User: What is the target, and where does the binder sit?

Reply: It is a transcriptional regulator from Pseudomonadota. The site combines a hydrophobic patch with many arginines and lysines, and a 72-residue minibinder meets it with two helices and a loop. All structures and binding effects here are computed estimates, untested by experiment.

User: The target sequence is: MKQSEAILRLNAWDLKGHYIFQHRDLKKIFHEDTERNLNETLKRLVKNQILERVARGIYLYTLSKDRFSANTLEIIAKTLRRGEYSYVSLESALSEYGAISQIPVDRLTVMTTGRKGEYKTRYGVIEFTHTKKSVPDIIDSIRSVGRPLRVATEETAIRDLKRVGRNVHLIID

The starting binder is: QDEDEEDEEELEEEEERQDRLFAAHQAELIALARSGTVSQAKLRLGVKFALESRGIDDEEAVDEFFAYVMNQ

Folding the sequences together gives this model.
Amino acid sequence: MKQSEAILRLNAWDLKGHYIFQHRDLKKIFHEDTERNLNETLKRLVKNQILERVARGIYLYTLSKDRFSANTLEIIAKTLRRGEYSYVSLESALSEYGAISQIPVDRLTVMTTGRKGEYKTRYGVIEFTHTKKSVPDIIDSIRSVGRPLRVATEETAIRDLKRVGRNVHLIID
Amino acid sequence: QDEDEEDEEELEEEEERQDRLFAAHQAELIALARSGTVSQAKLRLGVKFALESRGIDDEEAVDEFFAYVMNQ
Repeated sequence: MKQSEAILRLNAWDLKGHYIFQHRDLKKIFHEDTERNLNETLKRLVKNQILERVARGIYLYTLSKDRFSANTLEIIAKTLRRGEYSYVSLESALSEYGAISQIPVDRLTVMTTGRKGEYKTRYGVIEFTHTKKSVPDIIDSIRSVGRPLRVATEETAIRDLKRVGRNVHLIID
Repeated sequence: QDEDEEDEEELEEEEERQDRLFAAHQAELIALARSGTVSQAKLRLGVKFALESRGIDDEEAVDEFFAYVMNQ
């Protein structure tokens, strides 16, 4: 696919608020390309800095006005665990409530039904911790905040941190 | 270079895993609906959250999927 046409399509999605993509999303957007041609198109767009490969199989449109927004790290986290239930908890959630002292900057702590792991990106660090909570228990544990990820209630964030067994002495009553 | 290329087999496996996860989430929501142990309001939030995990936040999609879950 020609780079100029690829940019037009990526920009149209960015105007709708979609600027971070899985490989399967780009396959649909560039549907005229064969799998071989798609990989060559993606490689060229990354080389020319139109796309940034932020993780394995995950691409960011670098011309997005939202690239350096606070939402970018949460969208990356959500995409890294696409299809899993995930929510902001632990130190990140407690910091938002003012319920914890002394936390690392540029770190997002996420509970997920998916695999644990740590991901260092240009936009910050994402730390995933696994939860075995059932769907009803997760729904009781979170609230919507108008951001890409839902956030644990303060009570749940405290409980999650205690279960993990770290930084509990930093919790502010 | 080879280190910059996507492993197509690994990507396909992950995509299939994501599809199986959603099917499993759908089945779990249907089972909860049939059990009667969870309120309809809570089930709707579960449906909404499952769709959000796939990047779907359209209220029409939520309503349609919720109706489907409740009719199984």

What about changing binder glutamate 5 to proline and leucine 11 to valine?

Reply: Substitutions always concern the binder, and three-letter names denote target residues unless marked otherwise. The glutamate pairs with Lys43, and the leucine rests against His23. The mutant is predicted to be tolerated, leaving the start as the incumbent, the design to build on until one beats it. Proline loses the salt bridge, while valine touches His23 and Arg56, perhaps compensating.

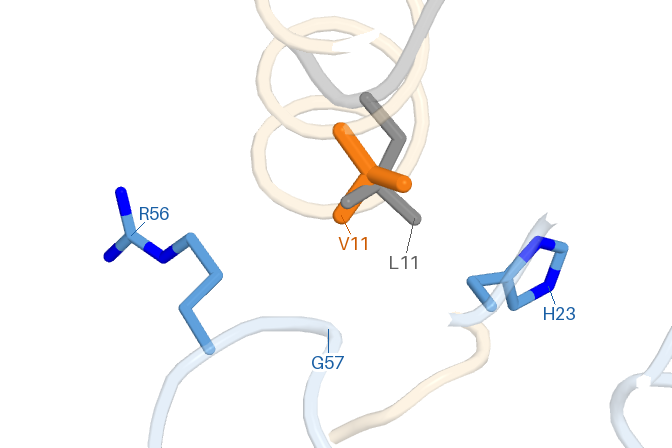
Binder leucine 11 to valine near His23, Arg56 and Gly57, with the old side chain gray, the new orange and target residues blue. In every panel, a dashed line is a polar contact in that particular model; the text counts only contacts that most of the models share.

User: Glutamate 6 to proline, with phenylalanine 49 to aspartate?

Reply: The glutamate bonds to Arg53, Gly57 and Tyr59; the ring lies among Tyr85, Ile138, Ile142 and Arg150. Predicted affinity falls. Proline touches Arg56 and Gly57, and aspartate pairs with Arg150, probably a poor exchange for hydrophobic packing.

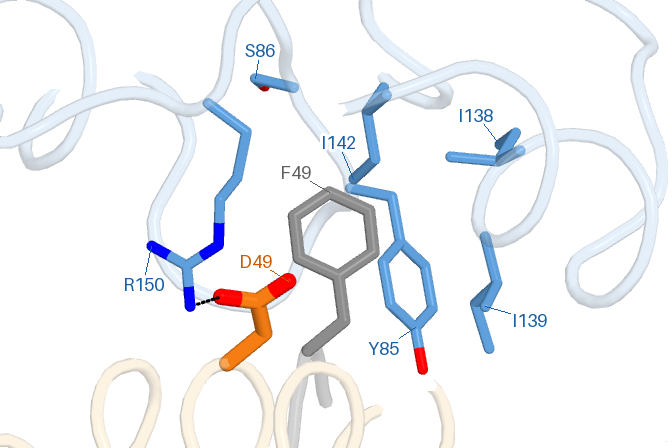
Phenylalanine 49 to aspartate, among target Tyr85, Ile138, Ile142 and Arg150.

User: Glutamate 6 to leucine, with leucine 45 to aspartate?

Reply: The glutamate has those same bonds, and leucine 45 touches Ile139. Predicted affinity rises, so this becomes the incumbent. The new leucine lies against Arg56 and Gly57, while aspartate pairs with Arg150, and binder Lys48 no longer crowds that arginine. Better charge matching may help, though neither substitution is isolated.

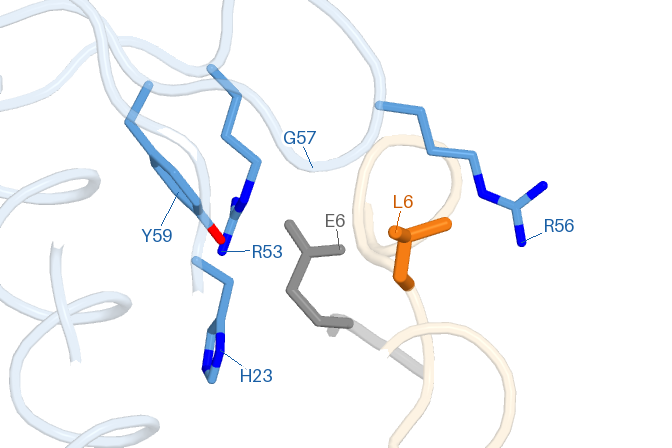
Glutamate 6 to leucine, near target Arg53, Arg56, Gly57 and Tyr59.

User: Glutamine 18 to lysine and serine 53 to alanine?

Reply: The glutamine hydrogen-bonds to Gln22 and Arg24 and touches Arg82; the serine shares a backbone hydrogen bond with Gly83. The pair is predicted to be damaging. Alanine keeps that bond, but lysine loses glutamine's and brings positive charge near arginines, a plausible cause.

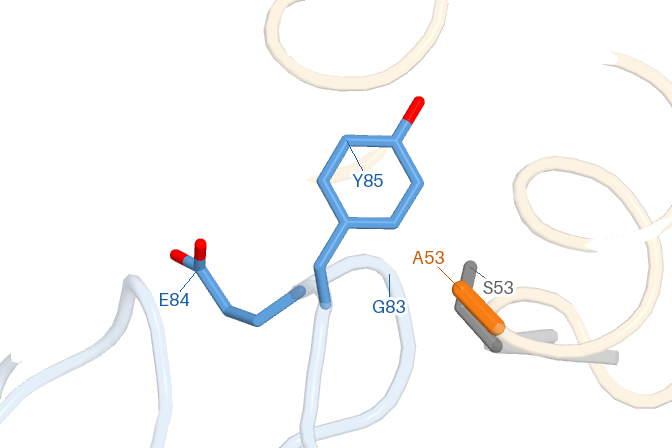
Serine 53 to alanine, beside target Gly83, Glu84 and Tyr85.

User: How about leucine 32 to tyrosine and alanine 50 to valine?

Reply: They touch Pro136 and Tyr85, respectively. Predicted affinity is lower. Both replacements keep those partners, so the contacts leave the drop unexplained.

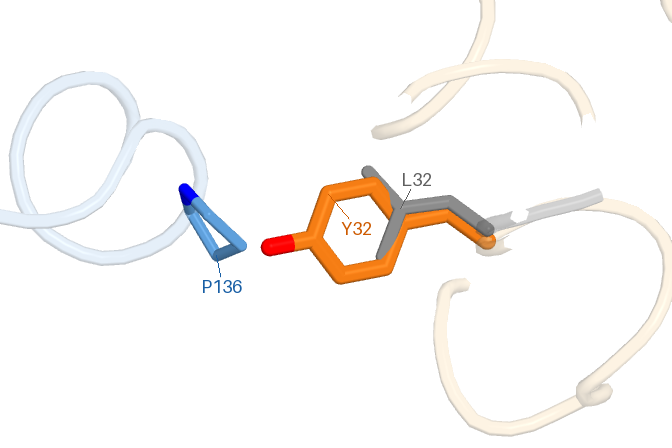
Leucine 32 to tyrosine, beside target Pro136.

User: Glutamine 18 to glutamate and alanine 50 to leucine?

Reply: The glutamine meets Gln22, Arg24 and Arg82, the alanine Tyr85. Predicted affinity holds steady. Glutamate pairs with Arg24 and leucine stays against Tyr85, but binder Arg17 loses its salt bridge to Glu84, so gains and losses may cancel.

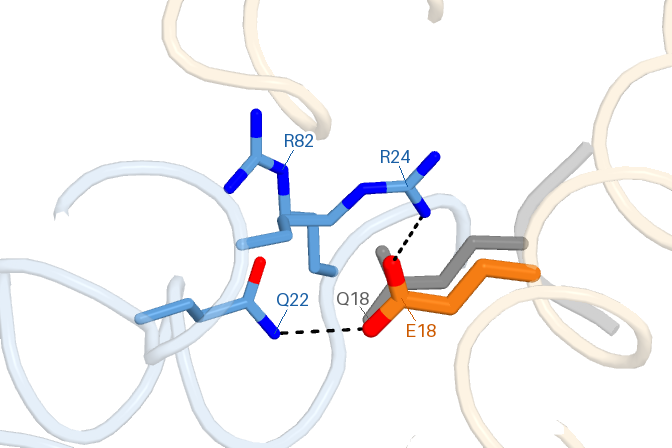
Glutamine 18 to glutamate, near target Gln22, Arg24 and Arg82.

User: Leucine 32 to histidine and alanine 50 to methionine?

Reply: The original partners are again Pro136 and Tyr85. This mutant is predicted to be tolerated. Both contacts persist, suggesting that position 50 has room for a longer side chain.

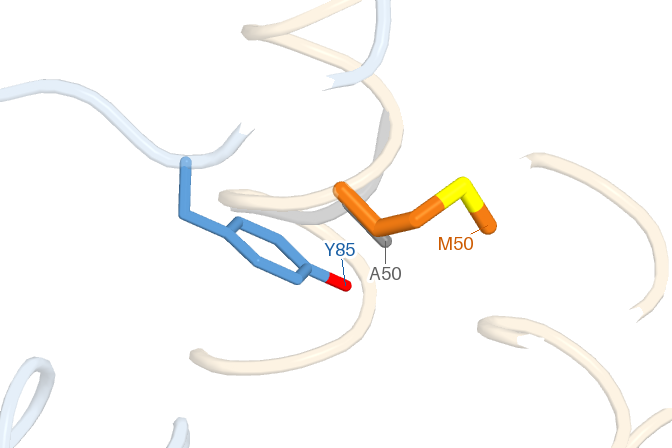
Alanine 50 to methionine, beside target Tyr85.

User: What of glutamate 52 to aspartate and aspartate 57 to methionine?

Reply: The glutamate pairs with Arg150 and its backbone bonds to Lys78; the aspartate has no stable partner. Predicted affinity falls sharply. Residue 52 switches to Arg82, methionine only grazes Trp13 and Lys28, and packing against Pro136 is lost. The shorter acid may be unable to reach Arg150.

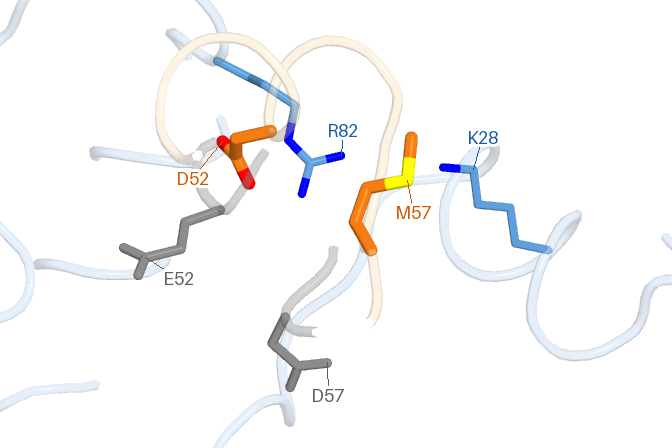
Glutamate 52 to aspartate and aspartate 57 to methionine near target Lys28 and Arg82, with the old binder overlaid on the new pose.

User: Histidine 25 to lysine and glycine 46 to methionine?

Reply: The histidine leans on Tyr85, and the glycine scarcely reaches Ile139. Predicted affinity is about the same. Lysine keeps Tyr85 and bonds to Gly83, while methionine covers Val135, Pro136 and Ile139. Packing lost at binder positions 28, 32 and 53 may offset this.

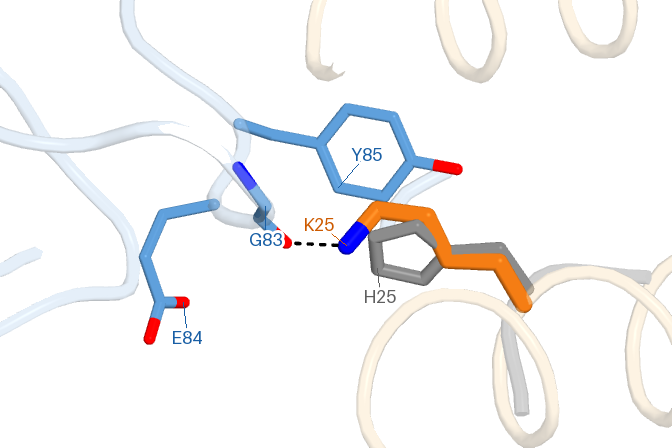
Histidine 25 to lysine, near target Gly83, Glu84 and Tyr85.

User: Glutamate 15 to tyrosine and leucine 21 to asparagine?

Reply: The glutamate contacts Arg24, the leucine Gly83 and Glu84. The substitutions are predicted to be tolerated. Tyrosine lies against Gln22 and Arg24, and asparagine hydrogen-bonds to Glu84, possibly balancing contacts lost by binder Leu6.

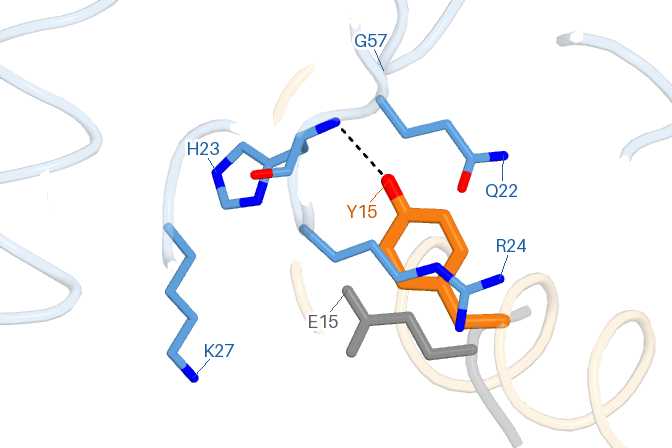
Glutamate 15 to tyrosine, near target Gln22, His23 and Arg24.

User: Leucine 11 to phenylalanine and glutamate 28 to aspartate?

Reply: These touch His23 and Val135, respectively. Predicted affinity hardly moves. The ring keeps His23 and adds Gly57, while aspartate lets go of Val135, a contact that seems dispensable.

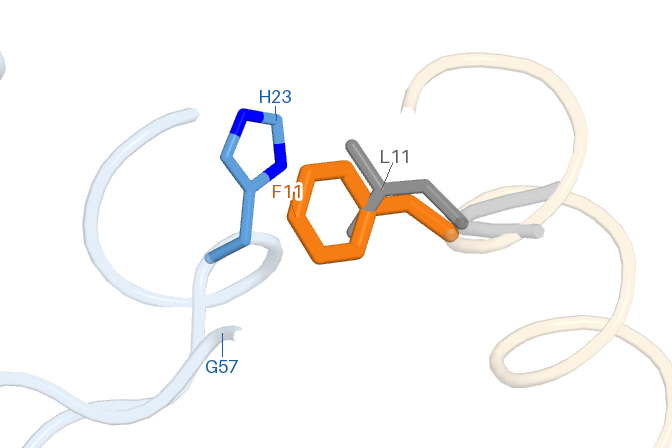
Leucine 11 to phenylalanine, beside target His23 and Gly57.

User: And glutamate 28 to phenylalanine with glutamate 52 to glutamine?

Reply: The first touches Val135, the second Lys78 and Arg150. Predicted affinity is far lower. Phenylalanine meets Val135 and Pro136, but binder Leu32 and Lys42 leave Pro136. Glutamine only hydrogen-bonds to Arg150, suggesting that the missing charge matters.

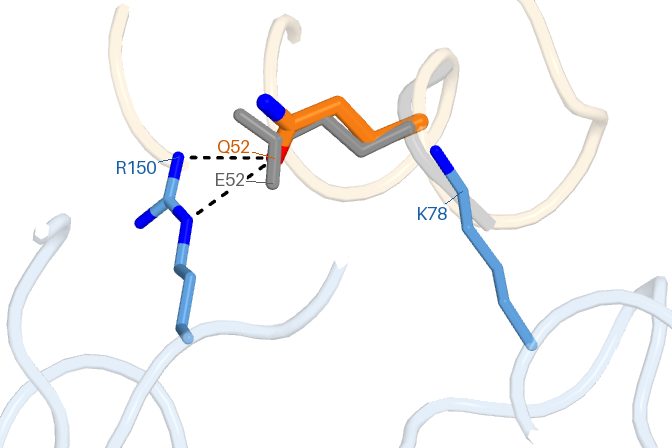
Glutamate 52 to glutamine, near target Lys78 and Arg150.

User: Glutamine 1 to glutamate and glutamate 15 to tyrosine?

Reply: The glutamine brushes Arg53, and glutamate 15 contacts Arg24. Predicted affinity is essentially unchanged. Residue 1 has no lasting partner, and tyrosine bonds to the backbone of His23 and Arg24, apparently an even trade.

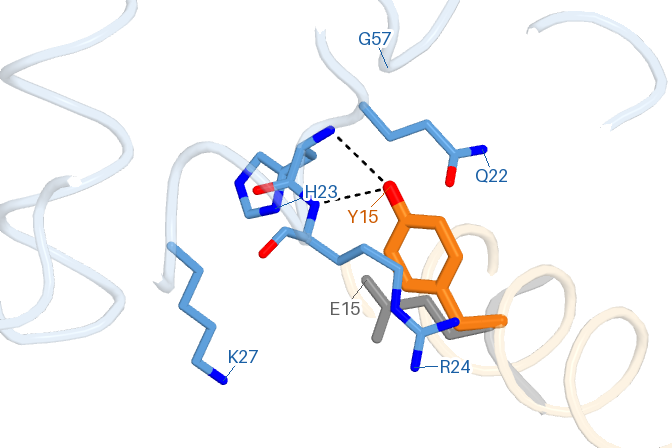
Glutamate 15 to tyrosine, with target Gln22, His23, Arg24 and Lys27.

User: Glutamine 18 to glutamate and phenylalanine 49 to serine?

Reply: The glutamine meets Gln22, Arg24 and Arg82; the ring nestles among Tyr85, Ile138, Ile139, Ile142 and Arg150. This is predicted to be severely damaging. Glutamate pairs with Arg24, but serine retains only Tyr85. Since the same glutamate appears in a tolerated mutant, losing the ring is the likelier cause.

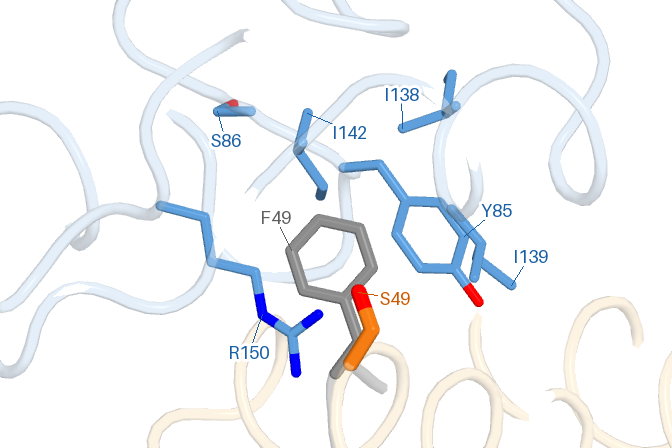
Phenylalanine 49 to serine, among target Tyr85, Ile138, Ile139 and Ile142.

User: Leucine 11 to phenylalanine and glutamate 52 to tyrosine?

Reply: The leucine touches His23, the glutamate Lys78 and Arg150. Predicted affinity falls steeply. Phenylalanine, tolerated in another pairing, keeps His23, whereas tyrosine rests on Lys78 with no bond to Arg150. That again points to the lost salt bridge.

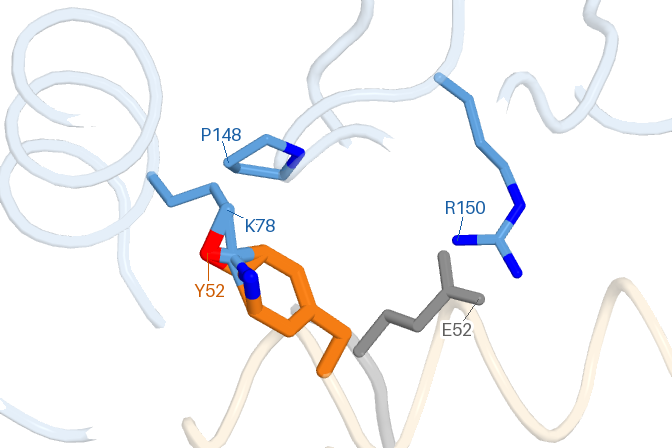
Glutamate 52 to tyrosine, near target Lys78, Pro148 and Arg150.

User: Glutamate 28 to glycine and lysine 48 to glutamate?

Reply: The glutamate touches Val135, and the lysine skims Arg150. Predicted affinity is lower. The new glutamate pairs with Arg150, while glycine loses Val135. Aspartate also loses that contact in a tolerated mutant, so glycine's tendency to loosen helices is a more plausible reason.

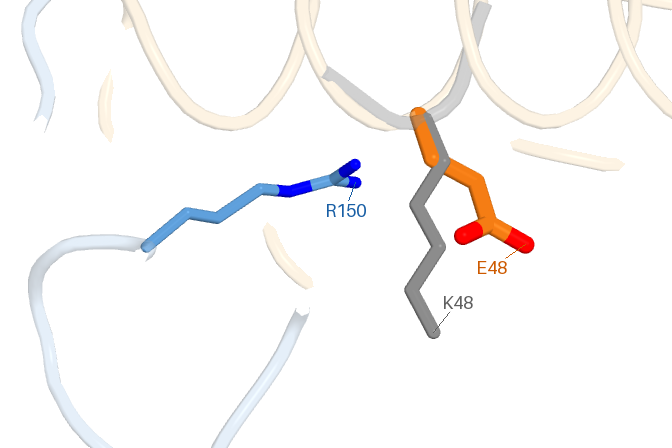
Lysine 48 to glutamate, beside target Arg150.

User: Glycine 46 to methionine and serine 53 to threonine?

Reply: The glycine just reaches Ile139, and the serine sits against Gly83. The pair is predicted to be advantageous and becomes the incumbent. Methionine covers Val135, Pro136 and Ile139; threonine keeps the Gly83 backbone bond and adds Glu84 and Tyr85. Fuller packing probably helps, but methionine brings no net gain in its earlier pairing, so neither earns sole credit.

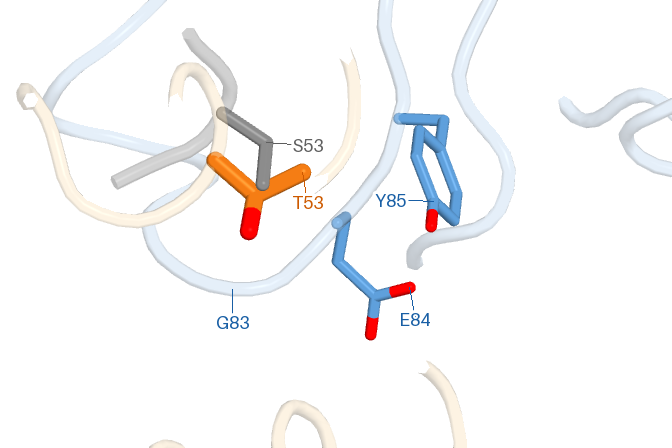
Serine 53 to threonine, beside target Gly83, Glu84 and Tyr85.

User: Leucine 6 to asparagine and arginine 54 to leucine?

Reply: The leucine touches Arg56 and Gly57, and the arginine sits near the like-charged Lys28. Predicted affinity stays level. Asparagine finds no stable partner, and the new leucine grazes Arg82 and Gly83. Relieved repulsion and new salt bridges from binder Asp4 and Asp7 may balance the lost loop contacts.

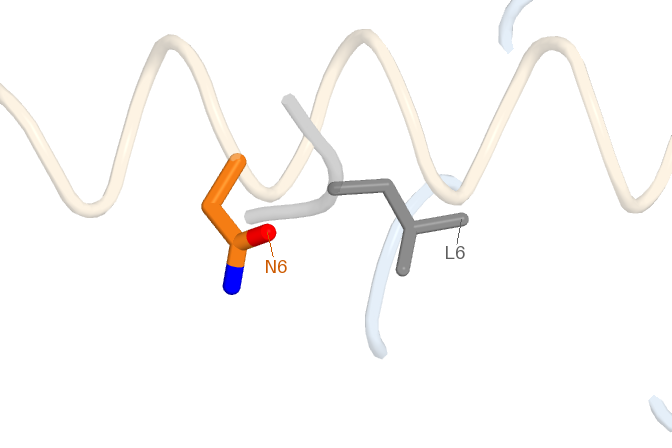
Leucine 6 to asparagine, with the old binder overlaid on the new pose and no target residue near enough to draw.

User: Which design is best overall?

Reply: The incumbent, whose predicted affinity is far higher than the start's and whose interface is modelled with confidence. It carries glutamate 6 to leucine, leucine 45 to aspartate, glycine 46 to methionine and serine 53 to threonine.

Its sequence is: QDEDELDEEELEEEEERQDRLFAAHQAELIALARSGTVSQAKLRDMVKFALETRGIDDEEAVDEFFAYVMNQ

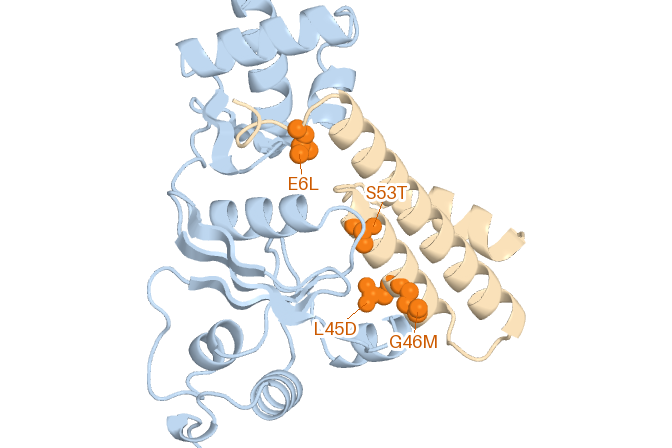
The final complex, with the target pale blue, the binder pale orange and the changed side chains as orange spheres.

User: What does this target want from a binder?

Reply: The predictions favor a second helix that combines packing with negative charge. Binder Phe49 supplies a ring against Tyr85 and the isoleucines, while binder Glu52 and Asp45 pair with Arg150. Methionine at 46 together with threonine at 53 extends the packing over Pro136 and Tyr85. On the first helix, glutamine or glutamate at 18 suits Arg24, and positions 11, 15 and 21 appear permissive.

Because the substitutions come in pairs, individual roles remain inferences. Still, the predictions argue against a small polar residue at binder position 49 or a shorter or uncharged one at 52 and, less firmly, against lysine at 18, glycine at 28, or tyrosine at 32 combined with valine at 50.